# Holding a helical surface studded with charge: a nanobody case study

A mostly helical protein surface offers a binder few deep pockets. Here arginines and acidic side chains alternate with glycines, alanines and a few larger hydrophobic groups. A binder must cover the greasy patches and also give the charged groups suitable partners, since a charge buried without one is costly.

The target is the dATP/dGTP diphosphohydrolase N-terminal domain-containing protein from a marine sediment metagenome, and the binder is a nanobody. Structures and outcomes alike are computed, not measured: each change in binding is a structure prediction model's judgement of the interface. Whether any of these designs binds in reality is unknown.

Target sequence: MPLVEDTLGRALYGAFGRAVRNSVNSNNGEYCAIYAASLAWILEQEGANYWGTRGEFDWNVLVELCVDAIRVAKSEGYPEYLSDGVLEAERIMREMGHEV

Starting nanobody sequence: QVQLVESGGGLVQAGGTLKLSCAASGSTSGIVAMAWYRQAPGKQRELVASIYLLGGTTYADSVKGRFTISKDNAENTLYLRMNSLKPEDTAVYYCKAYAFEDDFLLAYWGQGTQVTVSS

In silico complex, binder last:
């Protein structure tokens, strides 16, 4: 049975990942830029430590979702003030071994 | 909930080709990745290939160059084209989907389809 704090963390990742997925599916460059920066930071801090108590979870699913968000952001464009966040997300994904 | 139904398995001679299909139905809008796994008798289930939301793919070393994973998003159908089949590829092949549902990323499994490769 998961701990209460662990359950909250999984809920935050689930809801956040869903928002990222929705942004990727809608080709929304601005939201993809925002969510890529946040998701990459979370994955850098906590990537291997958070797996759900329901169903099987492959952390590479979230990493690939972040990669997808970066690619949509670059393809569709985003406001300049988001550039540092996107560049940081790219750095983090490259350090994890992913081409972006 | 997501339901997965595999088909296309069967008996084939070494060197042959098979194409597996996996039809996804139900609440499929949350799917972010799909994969094929296989399990030979007496062995652990192993990842064969994965495909992610925008088409990125991964393959087990043992199948690289011989197997191709693909997905038809309009039909919500996952495929595995298996070329140059070897007796070692004999296994039950399972379709898997990762989908966001409520607050969690969940995994769904199909029932499996038998692939038997004879020499």
């Amino acid at each position: 049975m998961p701990l209460v704090e662990d359950t909250l963390g999984r809920a935050l990742y689930g809801a956040f990942g869903r928002a990222v997925r929705n942004s990727v599916n809608s080709n929304n460059g601005e939201y993809c830029a925002i969510y890529a920066a946040s998701l990459a930071w979370i994955l850098e801090q906590e990537g291997a430590n958070y797996w759900g108590t329901r169903g099987e979870f492959d952390w590479n699913v979230l990493v690939e979702l972040c990669v997808d968000a970066i690619r949509v952001a670059k393809s569709e464009g985003y406001p300049e003030y988001l550039s540092d966040g996107v560049l940081e997300a790219e750095r983090i994904m490259r350090e994890m071994g992913h081409e972006v | 909930q997501v339901q997965l139904v595999e088909s296309g398995g069967g008996l084939v001679q070494a060197g042959g080709t098979l194409k597996l299909s996996c039809a996804a139905s139900g609440s499929t809008s949350g799917i972010v990745a799909m994969a094929w796994y296989r399990q030979a008798p007496g062995k652990q289930r192993e990842l064969v290939a994965s495909i992610y939301l925008l088409g990125g793919t991964t393959y087990a070393d043992s199948v690289k160059g011989r197997f191709t994973i693909s997905k038809d998003n309009a039909e919500n159908t996952l495929y595995l084209r298996m070329n140059s089949l070897k007796p070692e590829d004999t296994a039950v092949y399972y379709c898997k989907a990762y989908a966001f549902e409520d607050d969690f990323l969940l995994a769904y499994w199909g029932q499996g389809t038998q692939v038997t490769v004879s020499s």

Residues are numbered sequentially along each chain, not by an antibody scheme. The model does not place the starting nanobody on the target with confidence. Each trial edits the parent sequence, the best design so far, and an edit is carried forward only if the prediction improves.

## Trial 1: G30E and L54Y

The edits are G30E in CDR1 and L54Y in CDR2. Against the target, the double variant is predicted to perform worse than the parent sequence, which stays unchanged. An acid replaces a bare glycine and an aromatic ring replaces an aliphatic chain, but neither complex is placed reliably, so the contacts cannot explain the result.

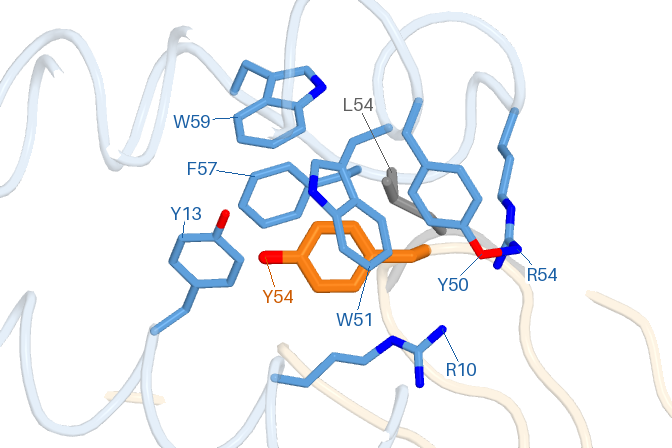
Close-up of L54Y, with the old side chain gray, the new one orange and the target's Arg10, Tyr13, Tyr50, Trp51, Arg54, Phe57 and Trp59 blue; the old binder is laid onto the new pose. Only one of the repeated predictions is pictured each time, with dashes for its possible hydrogen bonds; the discussion ignores those that don't recur across predictions.

## Trial 2: L54I and A107D

The edits are L54I in CDR2 and A107D in CDR3. With both in place, binding is predicted to be weaker than for the parent sequence, and neither is kept. The first only reshapes an aliphatic side chain, while the second adds a negative charge. The modelled position remains uncertain, so the loss cannot be assigned to either.

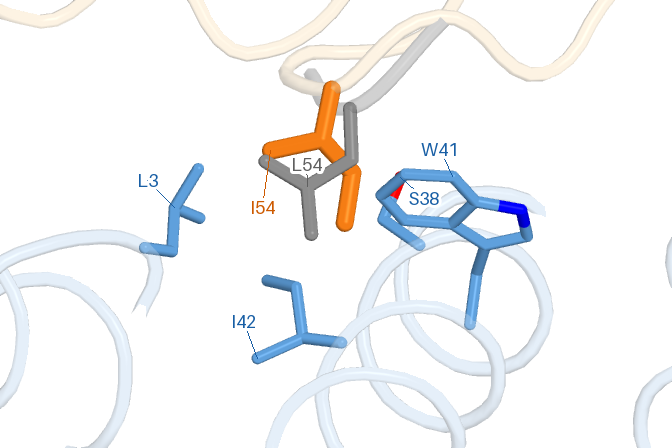
Close-up of L54I, with the target's Leu3, Ser38, Trp41 and Ile42; the old binder is laid onto the new pose.

## Trial 3: L106F

The single edit is L106F, in CDR3. The binder's predicted grip on the target is loosened, so Leu106 stays. Phenylalanine is bulkier and aromatic but still hydrophobic. Without a dependable pose, there is no contact on which to base a reason.

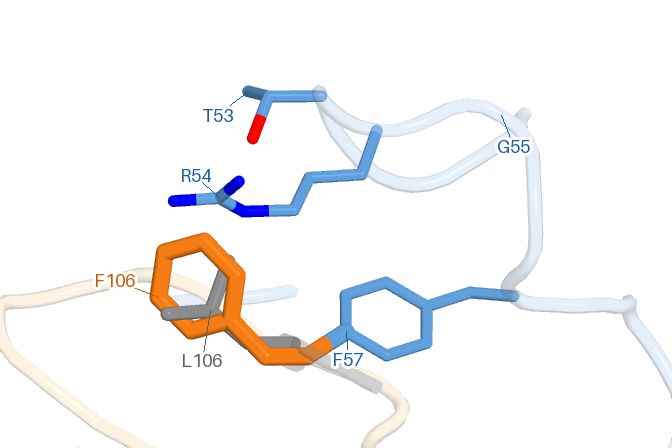
Close-up of L106F, with the target's Thr53, Arg54, Gly55 and Phe57.

## Trial 4: D103V

The single edit is D103V, in CDR3. Under it, the predicted affinity moves downward, and Asp103 is retained. Valine removes a negative charge. On a surface rich in arginine that could matter, but the uncertain pose leaves this as a possibility only.

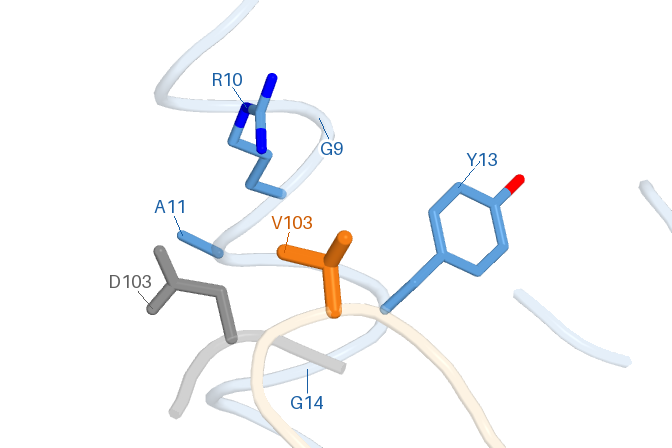
Close-up of D103V, with the target's Gly9, Arg10, Ala11, Tyr13 and Gly14.

## Trial 5: L54N

The single edit is L54N, in CDR2. The variant's affinity probably sinks below that of the parent sequence, which keeps Leu54. Asparagine is polar and shorter than many polar side chains. The model shows no trustworthy contacts before or after, so the cause stays open.

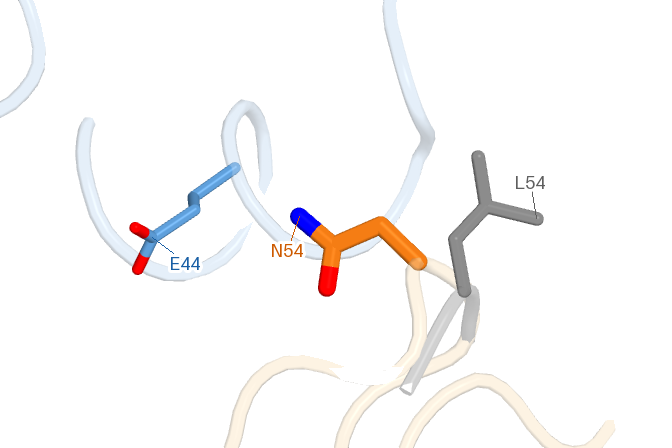
Close-up of L54N, with the target's Glu44; the old binder is laid onto the new pose.

## Trial 6: L53Y and D103E

The edits are L53Y in CDR2 and D103E in CDR3. Against the target, the pair is predicted to perform worse than the parent sequence, and neither edit is kept. Glutamate preserves the charge of Asp103 on a longer side chain, while tyrosine adds bulk at position 53. The trial cannot separate them, and the pose is again unreliable.

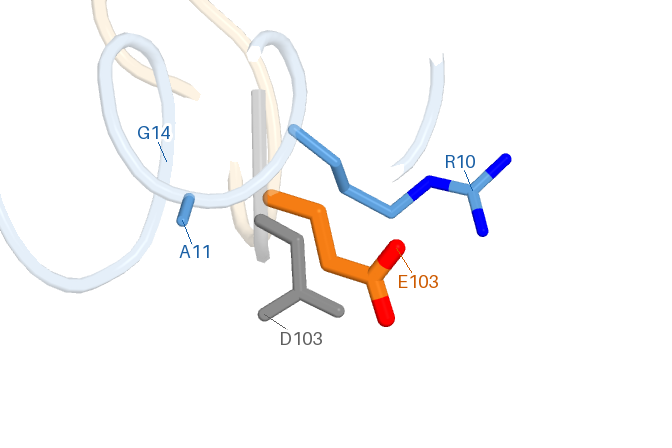
Close-up of D103E, with the target's Arg10, Ala11 and Gly14.

## Trial 7: G30E, Y98H, L106W and A107W

The edits are G30E in CDR1 and Y98H, L106W and A107W in CDR3. With all four in place, binding is predicted to be stronger than for the parent sequence, and together they form the new parent.

The complex is now placed confidently. Glu30 forms salt bridges with the target's Arg18 and Arg21, and its backbone hydrogen-bonds to Arg21. His98 lies against Phe57, Asp58 and Val61 and hydrogen-bonds to the backbone of Asp58. Trp107 covers Glu5, Arg10, Glu56 and Phe57, whereas Trp106 only grazes Arg10. Opposite charges and added aromatic surface plausibly help, but the gain belongs to the group.

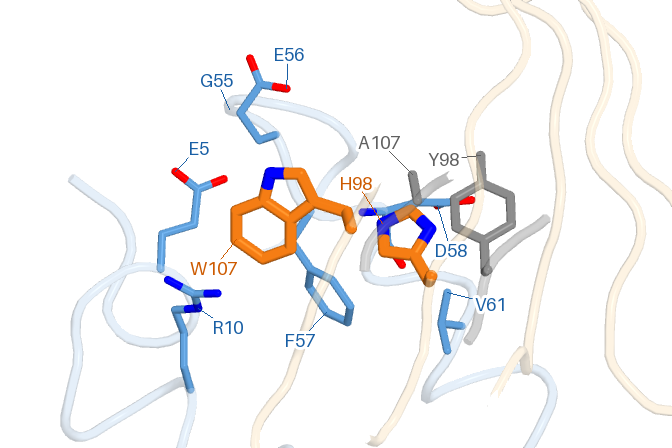
Close-up of Y98H and A107W, with the target's Glu5, Arg10, Gly55, Glu56, Phe57, Asp58 and Val61.

## Trial 8: E30G, H98N, F100V and L105W

The edits are E30G in CDR1 and H98N, F100V and L105W in CDR3. The binder's predicted grip is greatly loosened, and the parent sequence stands. In the parent, Phe100 rests on the target's Gly14, Gly17, Arg18 and Leu65, while Leu105 touches Arg10 and Phe57 and hydrogen-bonds to Arg10 through its backbone. The variant has no reliable pose. Losing Glu30's charge and Phe100's ring may both contribute, but the trial does not isolate them.

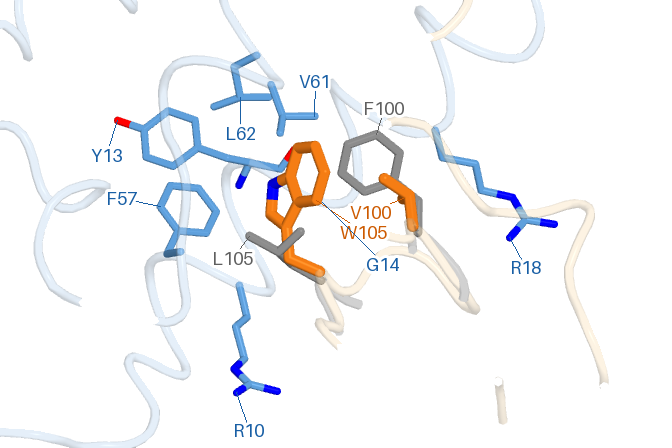
Close-up of L105W and F100V, with the target's Arg10, Tyr13, Gly14, Arg18, Phe57, Val61 and Leu62.

## Trial 9: F100V and W107G

The edits are F100V and W107G, both in CDR3. Under them, the predicted affinity moves sharply downward, and both are dropped. Phe100 and Trp107 cover separate patches of the target, around Gly14 and Leu65 and around Arg10 and Phe57. Both replacements are smaller and lack a ring, so lost hydrophobic cover is a likely reason, with the shares unknown. The confident placement disappears.

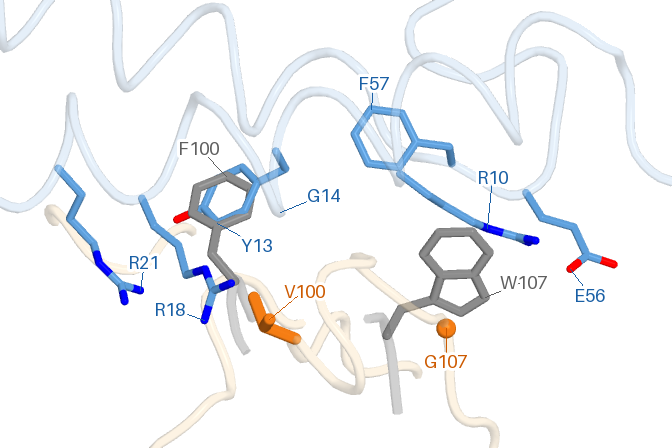
Close-up of F100V and W107G, with the target's Arg10, Tyr13, Gly14, Arg18, Arg21, Glu56 and Phe57.

## Trial 10: E30R and L53F

The edits are E30R in CDR1 and L53F in CDR2. The variant's affinity probably sinks far below that of the parent sequence, which is kept. Glu30 pairs with the target's Arg18 and Arg21, and arginine would set like charge against like. Leu53 contacts Arg21 and Val24, and the larger phenylalanine may also contribute. No confident pose survives to show how each behaves.

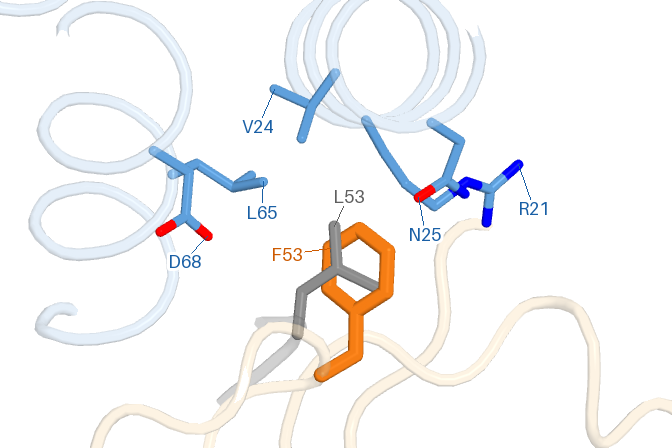
Close-up of L53F, with the target's Arg21, Val24, Asn25, Leu65 and Asp68; the variant is laid onto the earlier design's pose.

## Trial 11: A33L, F100Y, D103E and F104W

The edits are A33L in CDR1 and F100Y, D103E and F104W in CDR3. Against the target, the variant is predicted to perform far worse than the parent sequence, and none is adopted. Ala33 has only a marginal contact with Val61. Asp103 forms a salt bridge with Arg18 and a backbone-to-backbone hydrogen bond with Ala15, and Phe104 covers Thr7, Arg10 and Ala11. All four replacements are larger, so crowding is a plausible cause, though the lost pose hides where it arises.

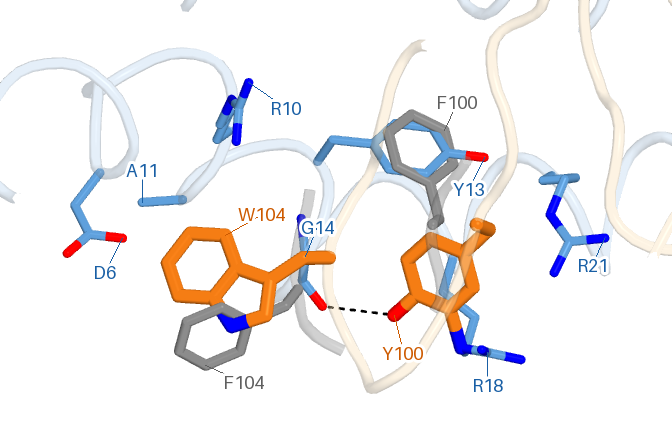
Close-up of F100Y and F104W, with the target's Asp6, Arg10, Ala11, Tyr13, Gly14, Arg18 and Arg21.

## Trial 12: L54R

The single edit is L54R, in CDR2. With it in place, binding is predicted to be stronger than for the parent sequence, and Arg54 is carried forward. Leu54 contacts the target's Val24 and Asp68. Arg54 keeps both contacts and adds hydrogen bonds to Asn27 and to the backbone of Val24. A long side chain with a polar end probably suits this mixed patch.

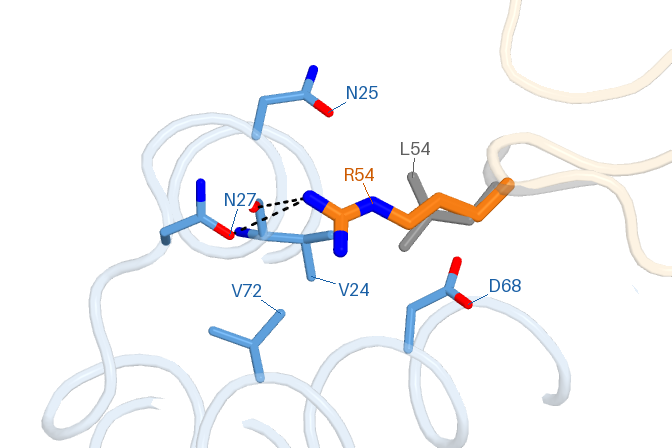
Close-up of L54R, with the target's Val24, Asn25, Asn27, Asp68 and Val72.

## Trial 13: D103Y

The single edit is D103Y, in CDR3. The binder's predicted grip is greatly loosened, and Asp103 stays. Tyr103 keeps the backbone hydrogen bond with the target's Ala15 and lies against Ala15 and Arg18, but the salt bridge with Arg18 is gone. Leu105 also loses its contact with Arg10. Contact with an arginine apparently does not replace a charge pair.

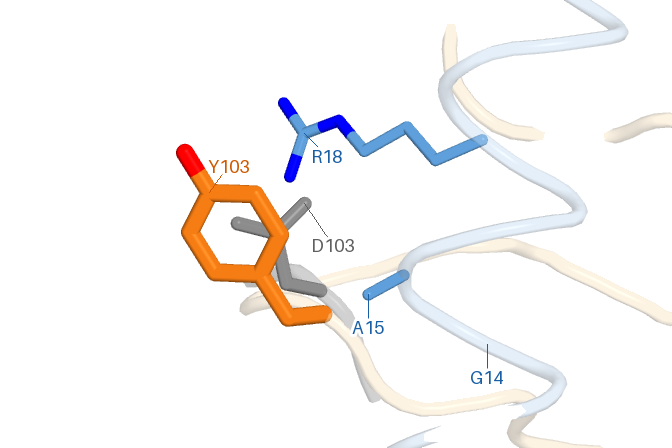
Close-up of D103Y, with the target's Gly14, Ala15 and Arg18.

## Trial 14: D103T

The single edit is D103T, at the same CDR3 position. Under it, the predicted affinity moves sharply downward, and the parent sequence is unchanged. Thr103 is small and polar and retains both contacts with the target's Ala15, but it has no charge to offer Arg18. Trp107 also loses touch with Arg10. The missing salt bridge is again the likeliest reason.

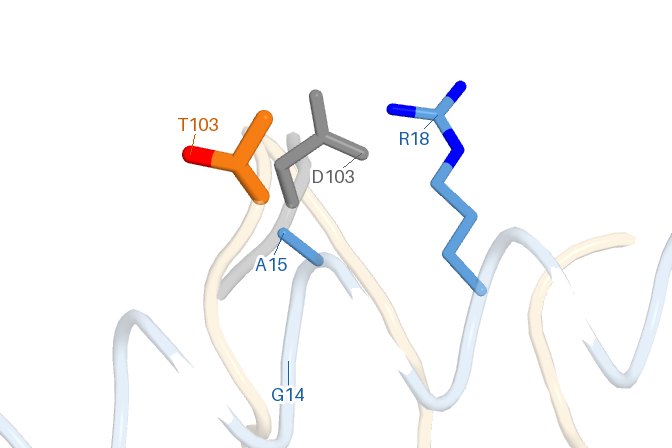
Close-up of D103T, with the target's Gly14, Ala15 and Arg18.

## Trial 15: Y52F, R54L, E101D and F104P

The edits are Y52F and R54L in CDR2, and E101D and F104P in CDR3. The variant's affinity probably sinks far below that of the parent sequence, and all four are set aside. Tyr52 hydrogen-bonds to the target's Asp58 and touches Asn60, Val61 and Glu64; phenylalanine cannot make that bond. R54L removes Arg54's polar contacts, and F104P removes a ring. Glu101 has no steady contact. The pose is lost, and the blame cannot be divided.

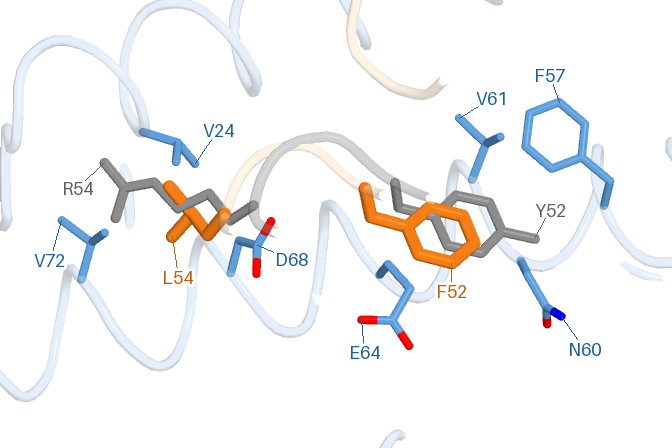
Close-up of Y52F and R54L, with the target's Val24, Phe57, Asn60, Val61, Glu64, Asp68 and Val72.

## Trial 16: H98Y and A99S

The edits are H98Y and A99S, neighbors in CDR3. Against the target, the pair is predicted to perform better than the parent sequence, and both are carried forward. Tyr98 still lies against Phe57, Asp58 and Val61 but gives up the hydrogen bond to Asp58's backbone. Residue 99 has no steady contact before or after. Elsewhere, Leu47 gains contact with Thr53, and Phe100 with Arg21. Tyrosine's larger ring may suit the patch better, though the pair is untested separately.

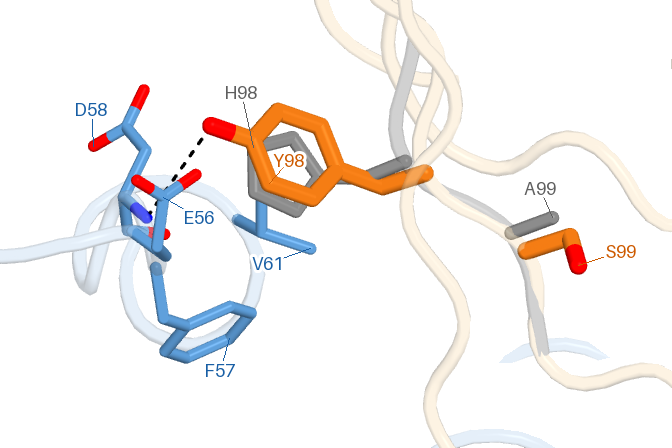
Close-up of H98Y and A99S, with the target's Glu56, Phe57, Asp58 and Val61.

## Trial 17: F100A and F104Y

The edits are F100A and F104Y, both in CDR3. With them in place, binding is predicted to be far weaker than for the parent sequence, so both phenylalanines stay. Ala100 touches only the target's Tyr13, and Tyr104 keeps Arg10 but loses Thr7 and Ala11. New hydrogen bonds from Tyr98 and Trp107 to Glu56 do not compensate. Lost hydrophobic cover is the probable reason.

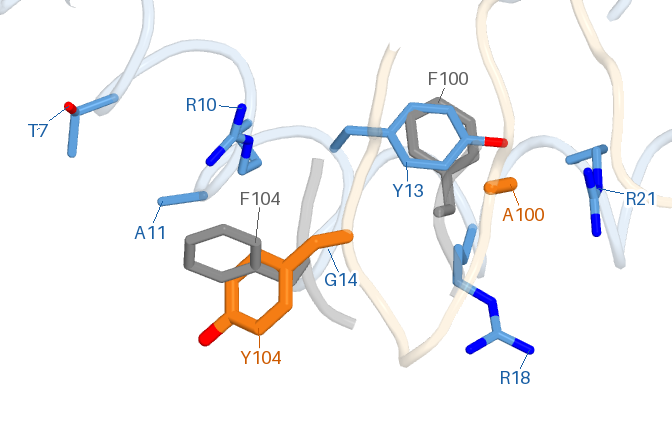
Close-up of F100A and F104Y, with the target's Thr7, Arg10, Ala11, Tyr13, Gly14, Arg18 and Arg21.

## Trial 18: E30G and Y98H

The edits are E30G in CDR1 and Y98H in CDR3. The binder's predicted grip is loosened, and neither edit is kept. Gly30 retains the backbone hydrogen bond to the target's Arg21 but loses the salt bridges with Arg18 and Arg21. His98 regains its hydrogen bond to Asp58's backbone, which evidently does not offset the rest. The lost charge pairing is a reasonable suspect, but the edits are not separated.

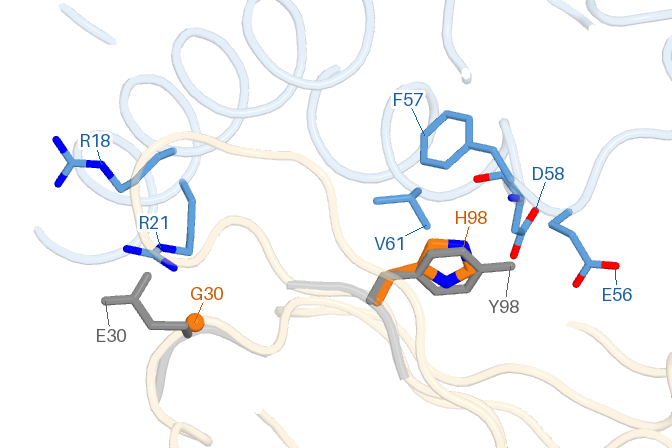
Close-up of Y98H and E30G, with the target's Arg18, Arg21, Glu56, Phe57, Asp58 and Val61.

## The best design

The best design is the variant from trial 16. It differs from the start by G30E, L54R, A99S, L106W and A107W, with Tyr98 back at its original identity. Its predicted binding is far better than the start's, and its modelled interface is confident.

Final nanobody sequence: QVQLVESGGGLVQAGGTLKLSCAASGSTSEIVAMAWYRQAPGKQRELVASIYLRGGTTYADSVKGRFTISKDNAENTLYLRMNSLKPEDTAVYYCKAYSFEDDFLWWYWGQGTQVTVSS

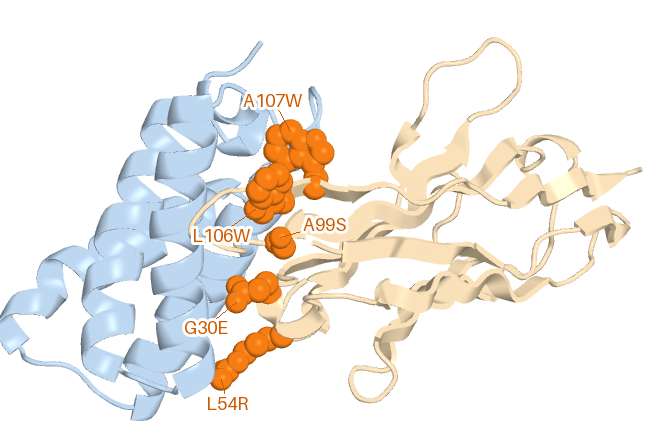
The whole final complex, with the target pale blue, the binder pale orange, and the side chains that differ from the start shown as orange spheres.

## What this target wants from a binder

The predictions favor negative charge facing the target's Arg18 and Arg21. Asp103 is the clearest case: valine, tyrosine and threonine each fail alone there, and glutamate fails in company. Glu30 appears to serve the same pair of arginines, but it was always tested alongside other edits. Placing a positive charge there is best avoided.

They also favor aromatic cover from CDR3. Phe100 over Gly14, Gly17 and Leu65, and Phe104 over Thr7, Arg10 and Ala11, look hard to replace: smaller side chains, tyrosine and, at 104, tryptophan all accompany losses, though never as lone edits. Trp107 beside Arg10 and Phe57 and Tyr98 beside Phe57 and Val61 fit the same pattern, with the same doubt. Trp106 has too little contact to support a lesson.

In CDR2, position 54 favors a long side chain with a polar end: arginine helps as a lone edit, while asparagine alone, and tyrosine and isoleucine in company, do worse in the earlier, poorly placed parent. Tyr52, which bonds to Asp58, and Leu53, beside Arg21, are best left alone, since the changes tried there all came with losses.

The broader lesson is that an added hydrogen bond is not automatically a gain. What the predictions reward here is matched charge and well-filled hydrophobic contact, together.